Client: What surface does the binder cover?

Consultant: A helical face of a Sel1 repeat family protein from Paraburkholderia, where nonpolar and charged side chains mix. All structures and binding outcomes here are computed, and none is measured.

Client: These are the starting sequences.

Target: MRRSETRGLNASVRTKRDPTAALALYDRSIRHGHRHVALLRYMDARDLAAPLTQAHHEYAEKIASSLSATDIERILGQAVDRSRQRQRAASNIHADEAA

Minibinder, 91 residues: MKSLEEKIKEAKEIIKKLYKNEPVSEKAMKEMLEDLEEAIVEAYKKLKKNKKLSPEEFEKKLKKAVALALIEVALHLSEIALEEEAKLKNQ

Backbone model:
Amino acid sequence: MRRSETRGLNASVRTKRDPTAALALYDRSIRHGHRHVALLRYMDARDLAAPLTQAHHEYAEKIASSLSATDIERILGQAVDRSRQRQRAASNIHADEAA
Amino acid sequence: MKSLEEKIKEAKEIIKKLYKNEPVSEKAMKEMLEDLEEAIVEAYKKLKKNKKLSPEEFEKKLKKAVALALIEVALHLSEIALEEEAKLKNQ
């Protein structure tokens, strides 16, 4: 899969709060075994209410159980930052539409 | 070996650190920290009922439950903080 497609999906998550894009990115991280990125993308998908299956939750639980407290804190901090950035971008879009 | 109380205290400190500069009221923070503790205590009780777990398996499953509880509380607090910020901007 091309790097430009991944950049496009990331932009859709960030600026459009796109749950389908968030799920696709999470699935890609699972396929490639990128454990820390996968957990971060899981939190993005959860935050955007993506239609996660039981298998998606079980994978995230497995990854979370393998991480140190320091890694958990770091990933949570990254997820919190990304959630705030998405909300700011959405607020700007809504303000433009209202104008 | 860390006690359940020490594990809960450490988890609460992680959440407090993540949100110390966010618009979360003291009341909301207290409620979410209580929910965090409750989730960890309930997981501990459930794991204690399974007498087939080795000490290593018990600790691994408890660590998993603590990590998951932290994730859930962080998602909730982020939503609360954004809602509070939006209310302030609308006034």

What does E22L do, in the loop after the binder's first helix?

Consultant: It is predicted to be helpful. Glu22 forms a salt bridge with target Arg84, whereas leucine rests against both Arg84 and Val80. Covering that nonpolar patch may be worth more than an exposed charge pair. This variant becomes the template, the design that further substitutions build on.

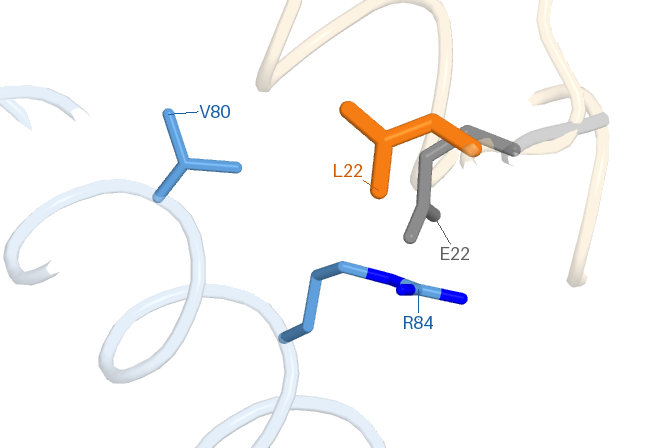
E22L beside target Val80 and Arg84, with the old side chain gray, the new one orange and target residues blue. The close-ups each come from a single predicted structure, whose polar contacts are dashed; some don't hold up in repeat predictions, and the text doesn't count them.

Client: And L18V, in the first helix?

Consultant: That is predicted to be very helpful, and it joins the template. Both side chains touch target Glu73 and Leu76, so the contacts say little about why. Perhaps the shorter valine lets the helices settle together. Elsewhere, binder Leu82 gains a backbone hydrogen bond to target Gln87.

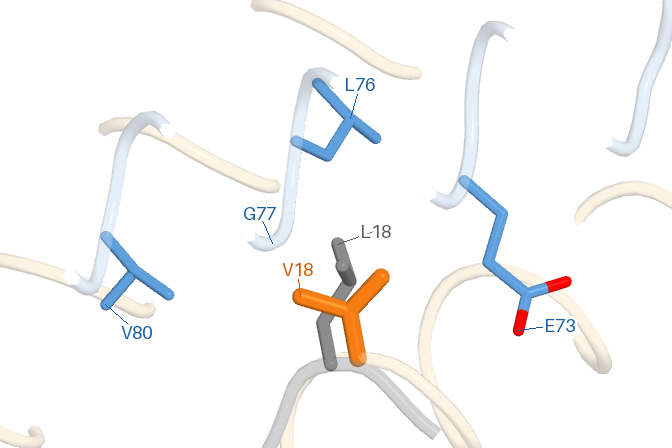
L18V near target Glu73 and Leu76.

Client: What about L22K with K63E, in the third helix?

Consultant: The pair is predicted to be harmful, so the template stays. Lys22 keeps target Val80 and forms a salt bridge with Asp81, but leaves Arg84. Glu63 only grazes target Ser65, losing the lysine's hydrogen bond to its backbone. Either substitution could be responsible.

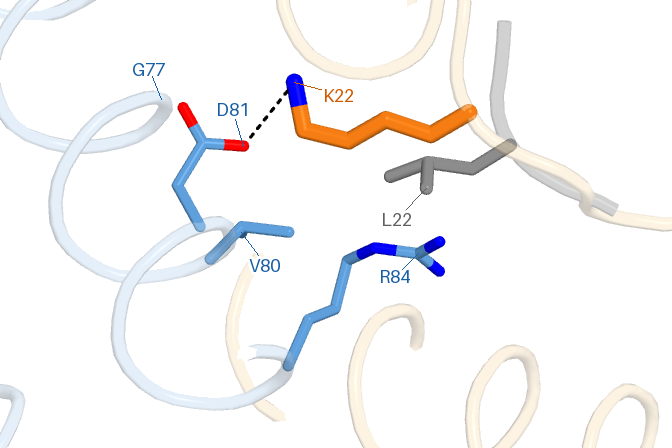
L22K near target Val80, Asp81 and Arg84.

Client: How does V18R fare?

Consultant: It is predicted to be very harmful. Arginine gives up valine's contacts with target Glu73 and Leu76 and lies against Gly77. A long, charged side chain seems ill suited to this close approach between helices.

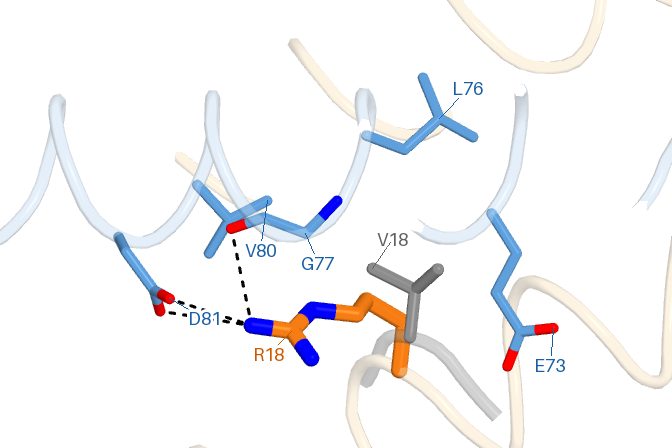
V18R among target Glu73, Leu76 and Gly77.

Client: And K64G with A74M, both in the third helix?

Consultant: Together they are predicted to be very harmful. Gly64 loses the lysine's firm contact with target Ser65, while Met74 touches target Leu76 as alanine does. The binder shifts, and its Leu22 and Leu75 lose target Arg84 and Arg46, respectively. Glycine may loosen the helix, but the two effects cannot be separated.

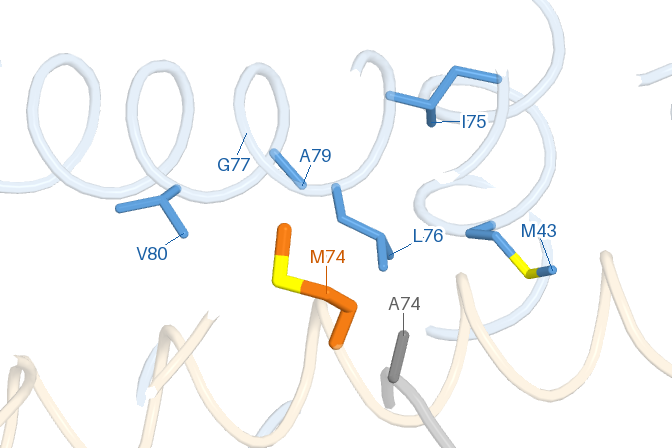
A74M near target Met43 and Leu76.

Client: What happens with L82Y, farther along that helix?

Consultant: This substitution is predicted to be harmful. Leucine lies against target Ser83 and Arg84, with a backbone hydrogen bond to Gln87. Tyrosine still touches Gln87 but trades the rest for the target's Arg17, suggesting that the ring fits leucine's site poorly.

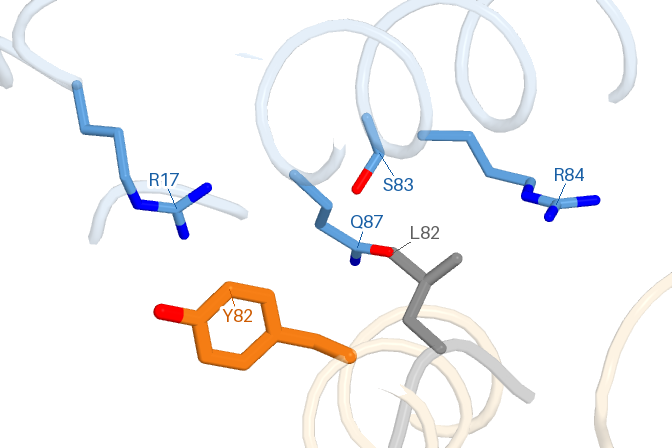
L82Y with target Arg17, Ser83, Arg84 and Gln87.

Client: Suppose V18Y is combined with E72Y?

Consultant: That variant is predicted to be very harmful. Tyr18 keeps target Glu73 and Leu76, adding Gly77 and a hydrogen bond to the Glu73 backbone. Binder Tyr72, however, loses the glutamate's salt bridge with target Arg46, and the binder shifts. Crowding, the lost charge pair or both could be the cause.

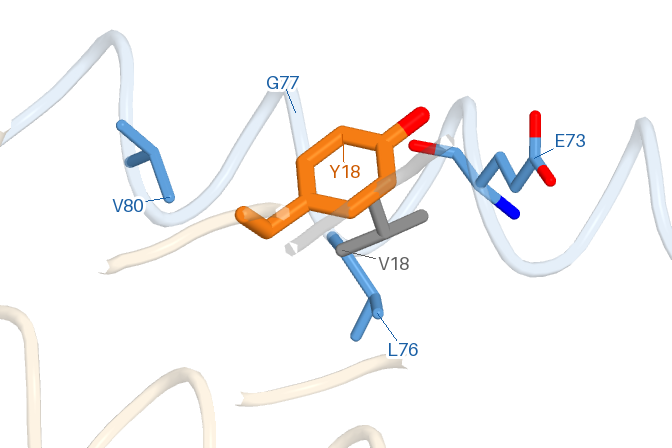
V18Y near target Glu73, Leu76 and Gly77.

Client: What about K17R in the first helix and L68A in the third?

Consultant: They are predicted to be helpful, and both enter the template. Binder Arg17 adds a salt bridge to the lysine's contact with target Glu73, while Ala68 keeps leucine's contact with target Glu61. Binder Glu10 and Ile71 now reach target Ala69 and Tyr42, respectively. Charge pairing or reduced bulk could explain the gain.

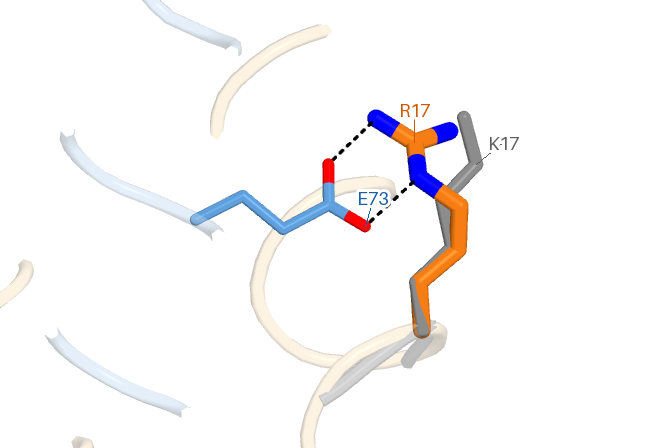
K17R beside target Glu73.

Client: And L22Y with L75F, in the middle of the third helix?

Consultant: The combination is predicted to be very harmful. Tyr22 keeps target Val80 and Arg84 and adds hydrogen bonds to Asp81. Phe75 retains target Arg46 but exchanges Met43 for Asp47. Contacts with target Ala69 and Tyr42 also disappear, so one or both rings may disturb the wider fit.

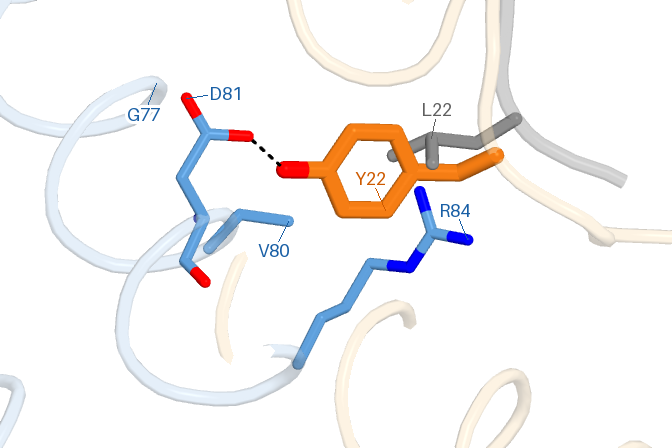
L22Y near target Val80, Asp81 and Arg84.

Client: How about A74F with L75M?

Consultant: These are predicted to be harmless, with no clear gain, so the template stands. Phe74 extends alanine's contact with target Leu76 to Met43, Ala79 and Val80. Met75 preserves leucine's contacts with target Met43 and Arg46. There seems to be room for a ring at 74, though extra contact need not improve a design.

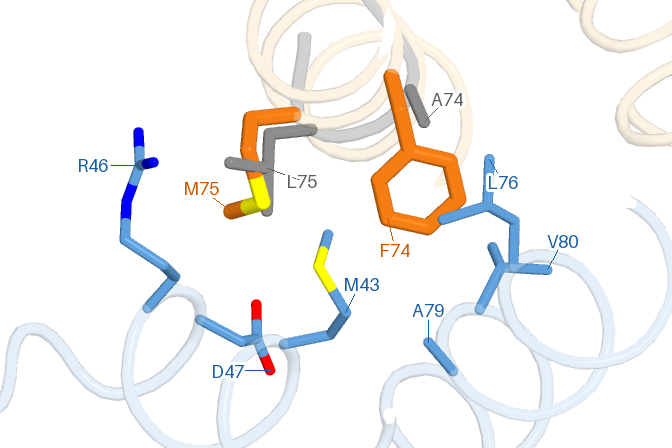
A74F and L75M near target Met43, Arg46, Leu76, Ala79 and Val80.

Client: What does L22V do alongside A67I, in the third helix?

Consultant: This pair is predicted to be harmful. Val22 keeps target Arg84 but no longer reaches Val80. Ile67 keeps target Ala64 and swaps Ser65 for Ile72. Valine may be too short, or isoleucine too bulky.

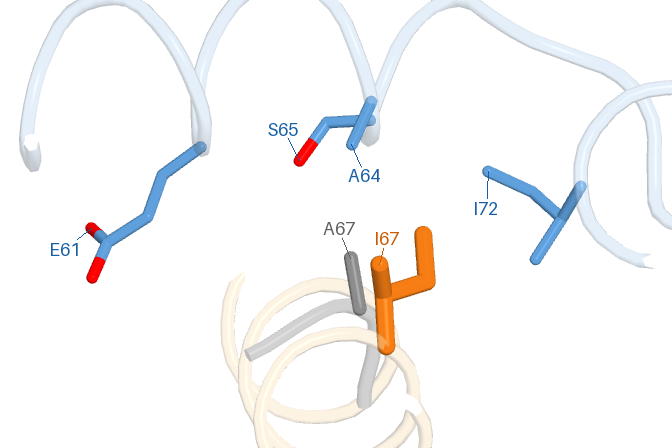
A67I near target Ala64, Ser65 and Ile72.

Client: And K30E, in the second helix?

Consultant: It is predicted to be harmless, changing little, and is not kept. Neither residue makes steady contact with the target, which probably explains why reversing the charge is tolerated.

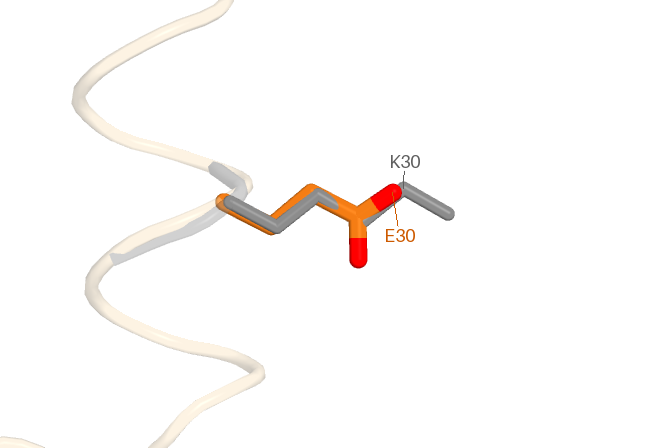
K30E, with no target residue close enough to be drawn.

Client: What about E85R, near the end of the third helix?

Consultant: That one is predicted to be very harmful. Glu85 forms salt bridges with target Arg84 and Arg88. Arginine loses both and, although it touches Gln87, puts a positive charge near Arg84. Attraction probably gives way to repulsion.

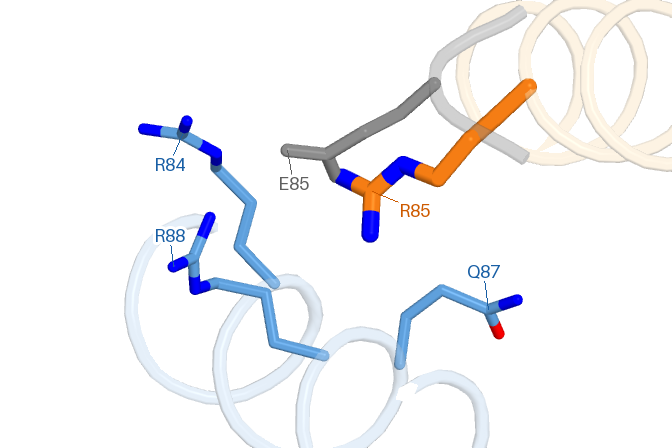
E85R near target Arg84, Gln87 and Arg88, with the old binder laid onto the new pose.

Client: And K63R?

Consultant: The swap is predicted to be harmless but brings no benefit, so lysine stays. In this template Lys63 only brushes target Ser65, and arginine likewise skims Ser65, Ser66 and Leu67. Keeping the charge at such a peripheral position appears to change little.

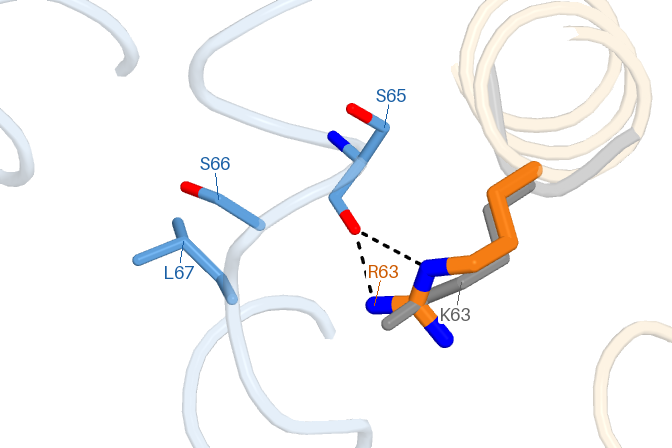
K63R near target Ser65, Ser66 and Leu67.

Client: How does I71K fare, in the third helix?

Consultant: It is predicted to be very harmful. Isoleucine sits against target Tyr42 and Met43. With lysine, the binder's placement is too uncertain to describe new contacts. Burying a charge against that nonpolar patch would plausibly be costly.

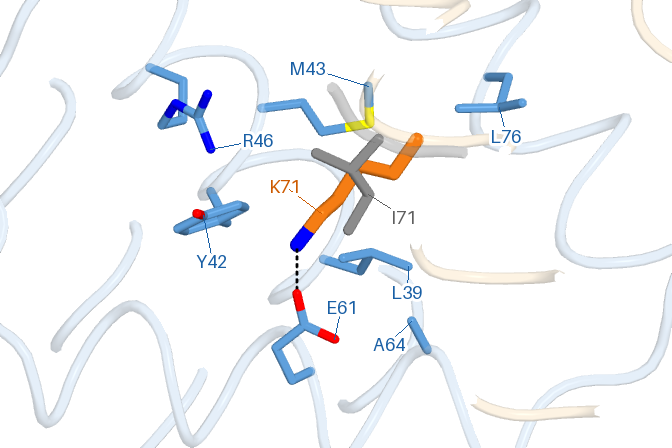
I71K near target Tyr42, Met43 and Arg46.

Client: What about A67I with L75G?

Consultant: Together these are predicted to be very harmful. Ile67 keeps alanine's contacts with target Ala64 and Ser65, but Gly75 loses target Met43 and Arg46. Removing leucine probably leaves a gap and may weaken the helix, though A67I could contribute too.

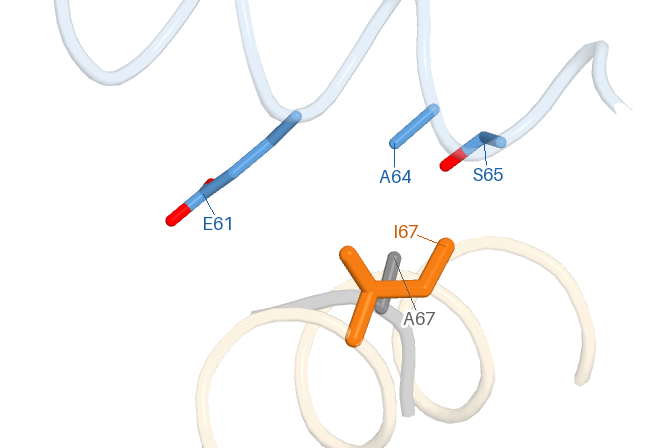
A67I near target Glu61, Ala64 and Ser65.

Client: And R17K with L75M?

Consultant: The variant is predicted to be harmless, about level with the template, which is retained. Lys17 touches target Glu73 without the salt bridge, and Met75 again keeps target Met43 and Arg46. That bridge may therefore be dispensable, unless methionine offsets its loss.

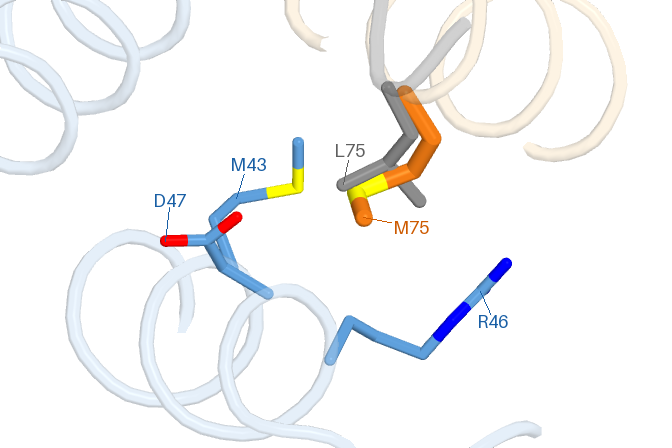
L75M near target Met43, Arg46 and Asp47.

Client: What does L82D do?

Consultant: It is predicted to be harmful. Aspartate still touches target Gln87 but loses Ser83, Arg84 and the backbone hydrogen bond. Despite the positive charges nearby, this site seems to suit leucine better than either a short acid or tyrosine's ring.

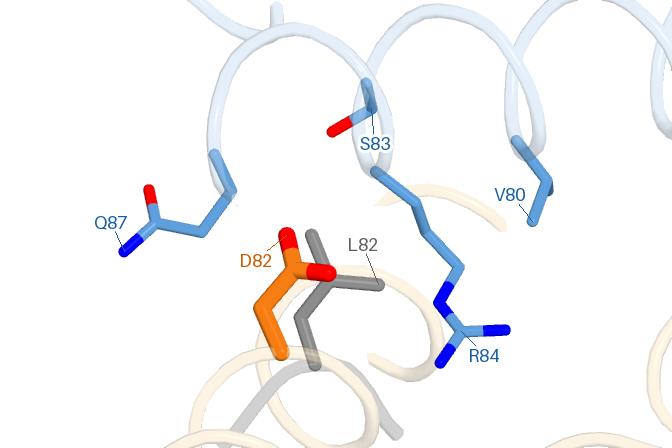
L82D near target Ser83, Arg84 and Gln87.

Client: Which design comes out best?

Consultant: The template carrying K17R, L18V, E22L and L68A. It is predicted to be a large improvement on the start, with a confidently modelled interface.

Its sequence is: MKSLEEKIKEAKEIIKRVYKNLPVSEKAMKEMLEDLEEAIVEAYKKLKKNKKLSPEEFEKKLKKAVAAALIEVALHLSEIALEEEAKLKNQ

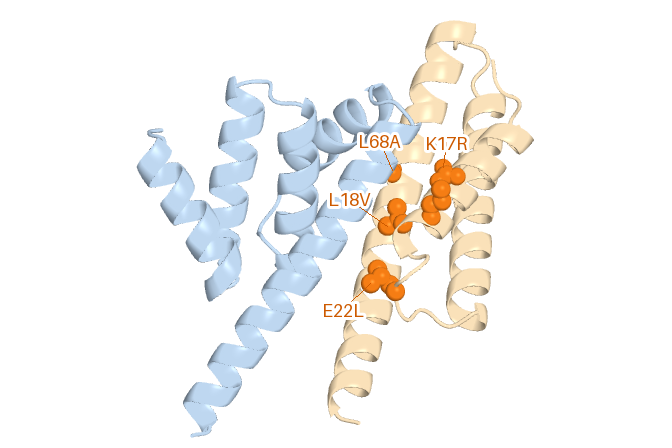
The final complex, with the target pale blue, the binder pale orange and side chains that differ from the start as orange spheres.

Client: So what does this target want from a binder?

Consultant: The predictions favor well-fitted nonpolar side chains on the first helix, its following loop and the third helix. That means a compact valine at 18 against target Glu73 and Leu76, and leucine at 22 spanning target Val80 and Arg84. They also favor isoleucine at 71 against target Tyr42 and Met43, leucine or methionine at 75 against target Met43 and Arg46, and leucine at 82 beside target Gln87.

Among charged positions, they most clearly favor glutamate at 85, facing target Arg84 and Arg88. Glu72 opposite target Arg46, Arg17 opposite target Glu73, and small residues at 67 and 68 belong to the best design, but none is tested in isolation.

The predictions argue against a positive charge at 18, 71 or 85, and against tyrosine or aspartate at 82. On the weaker evidence of paired substitutions, they also disfavor glycine at 64 or 75 and aromatic rings at 18, 22, 72 or 75.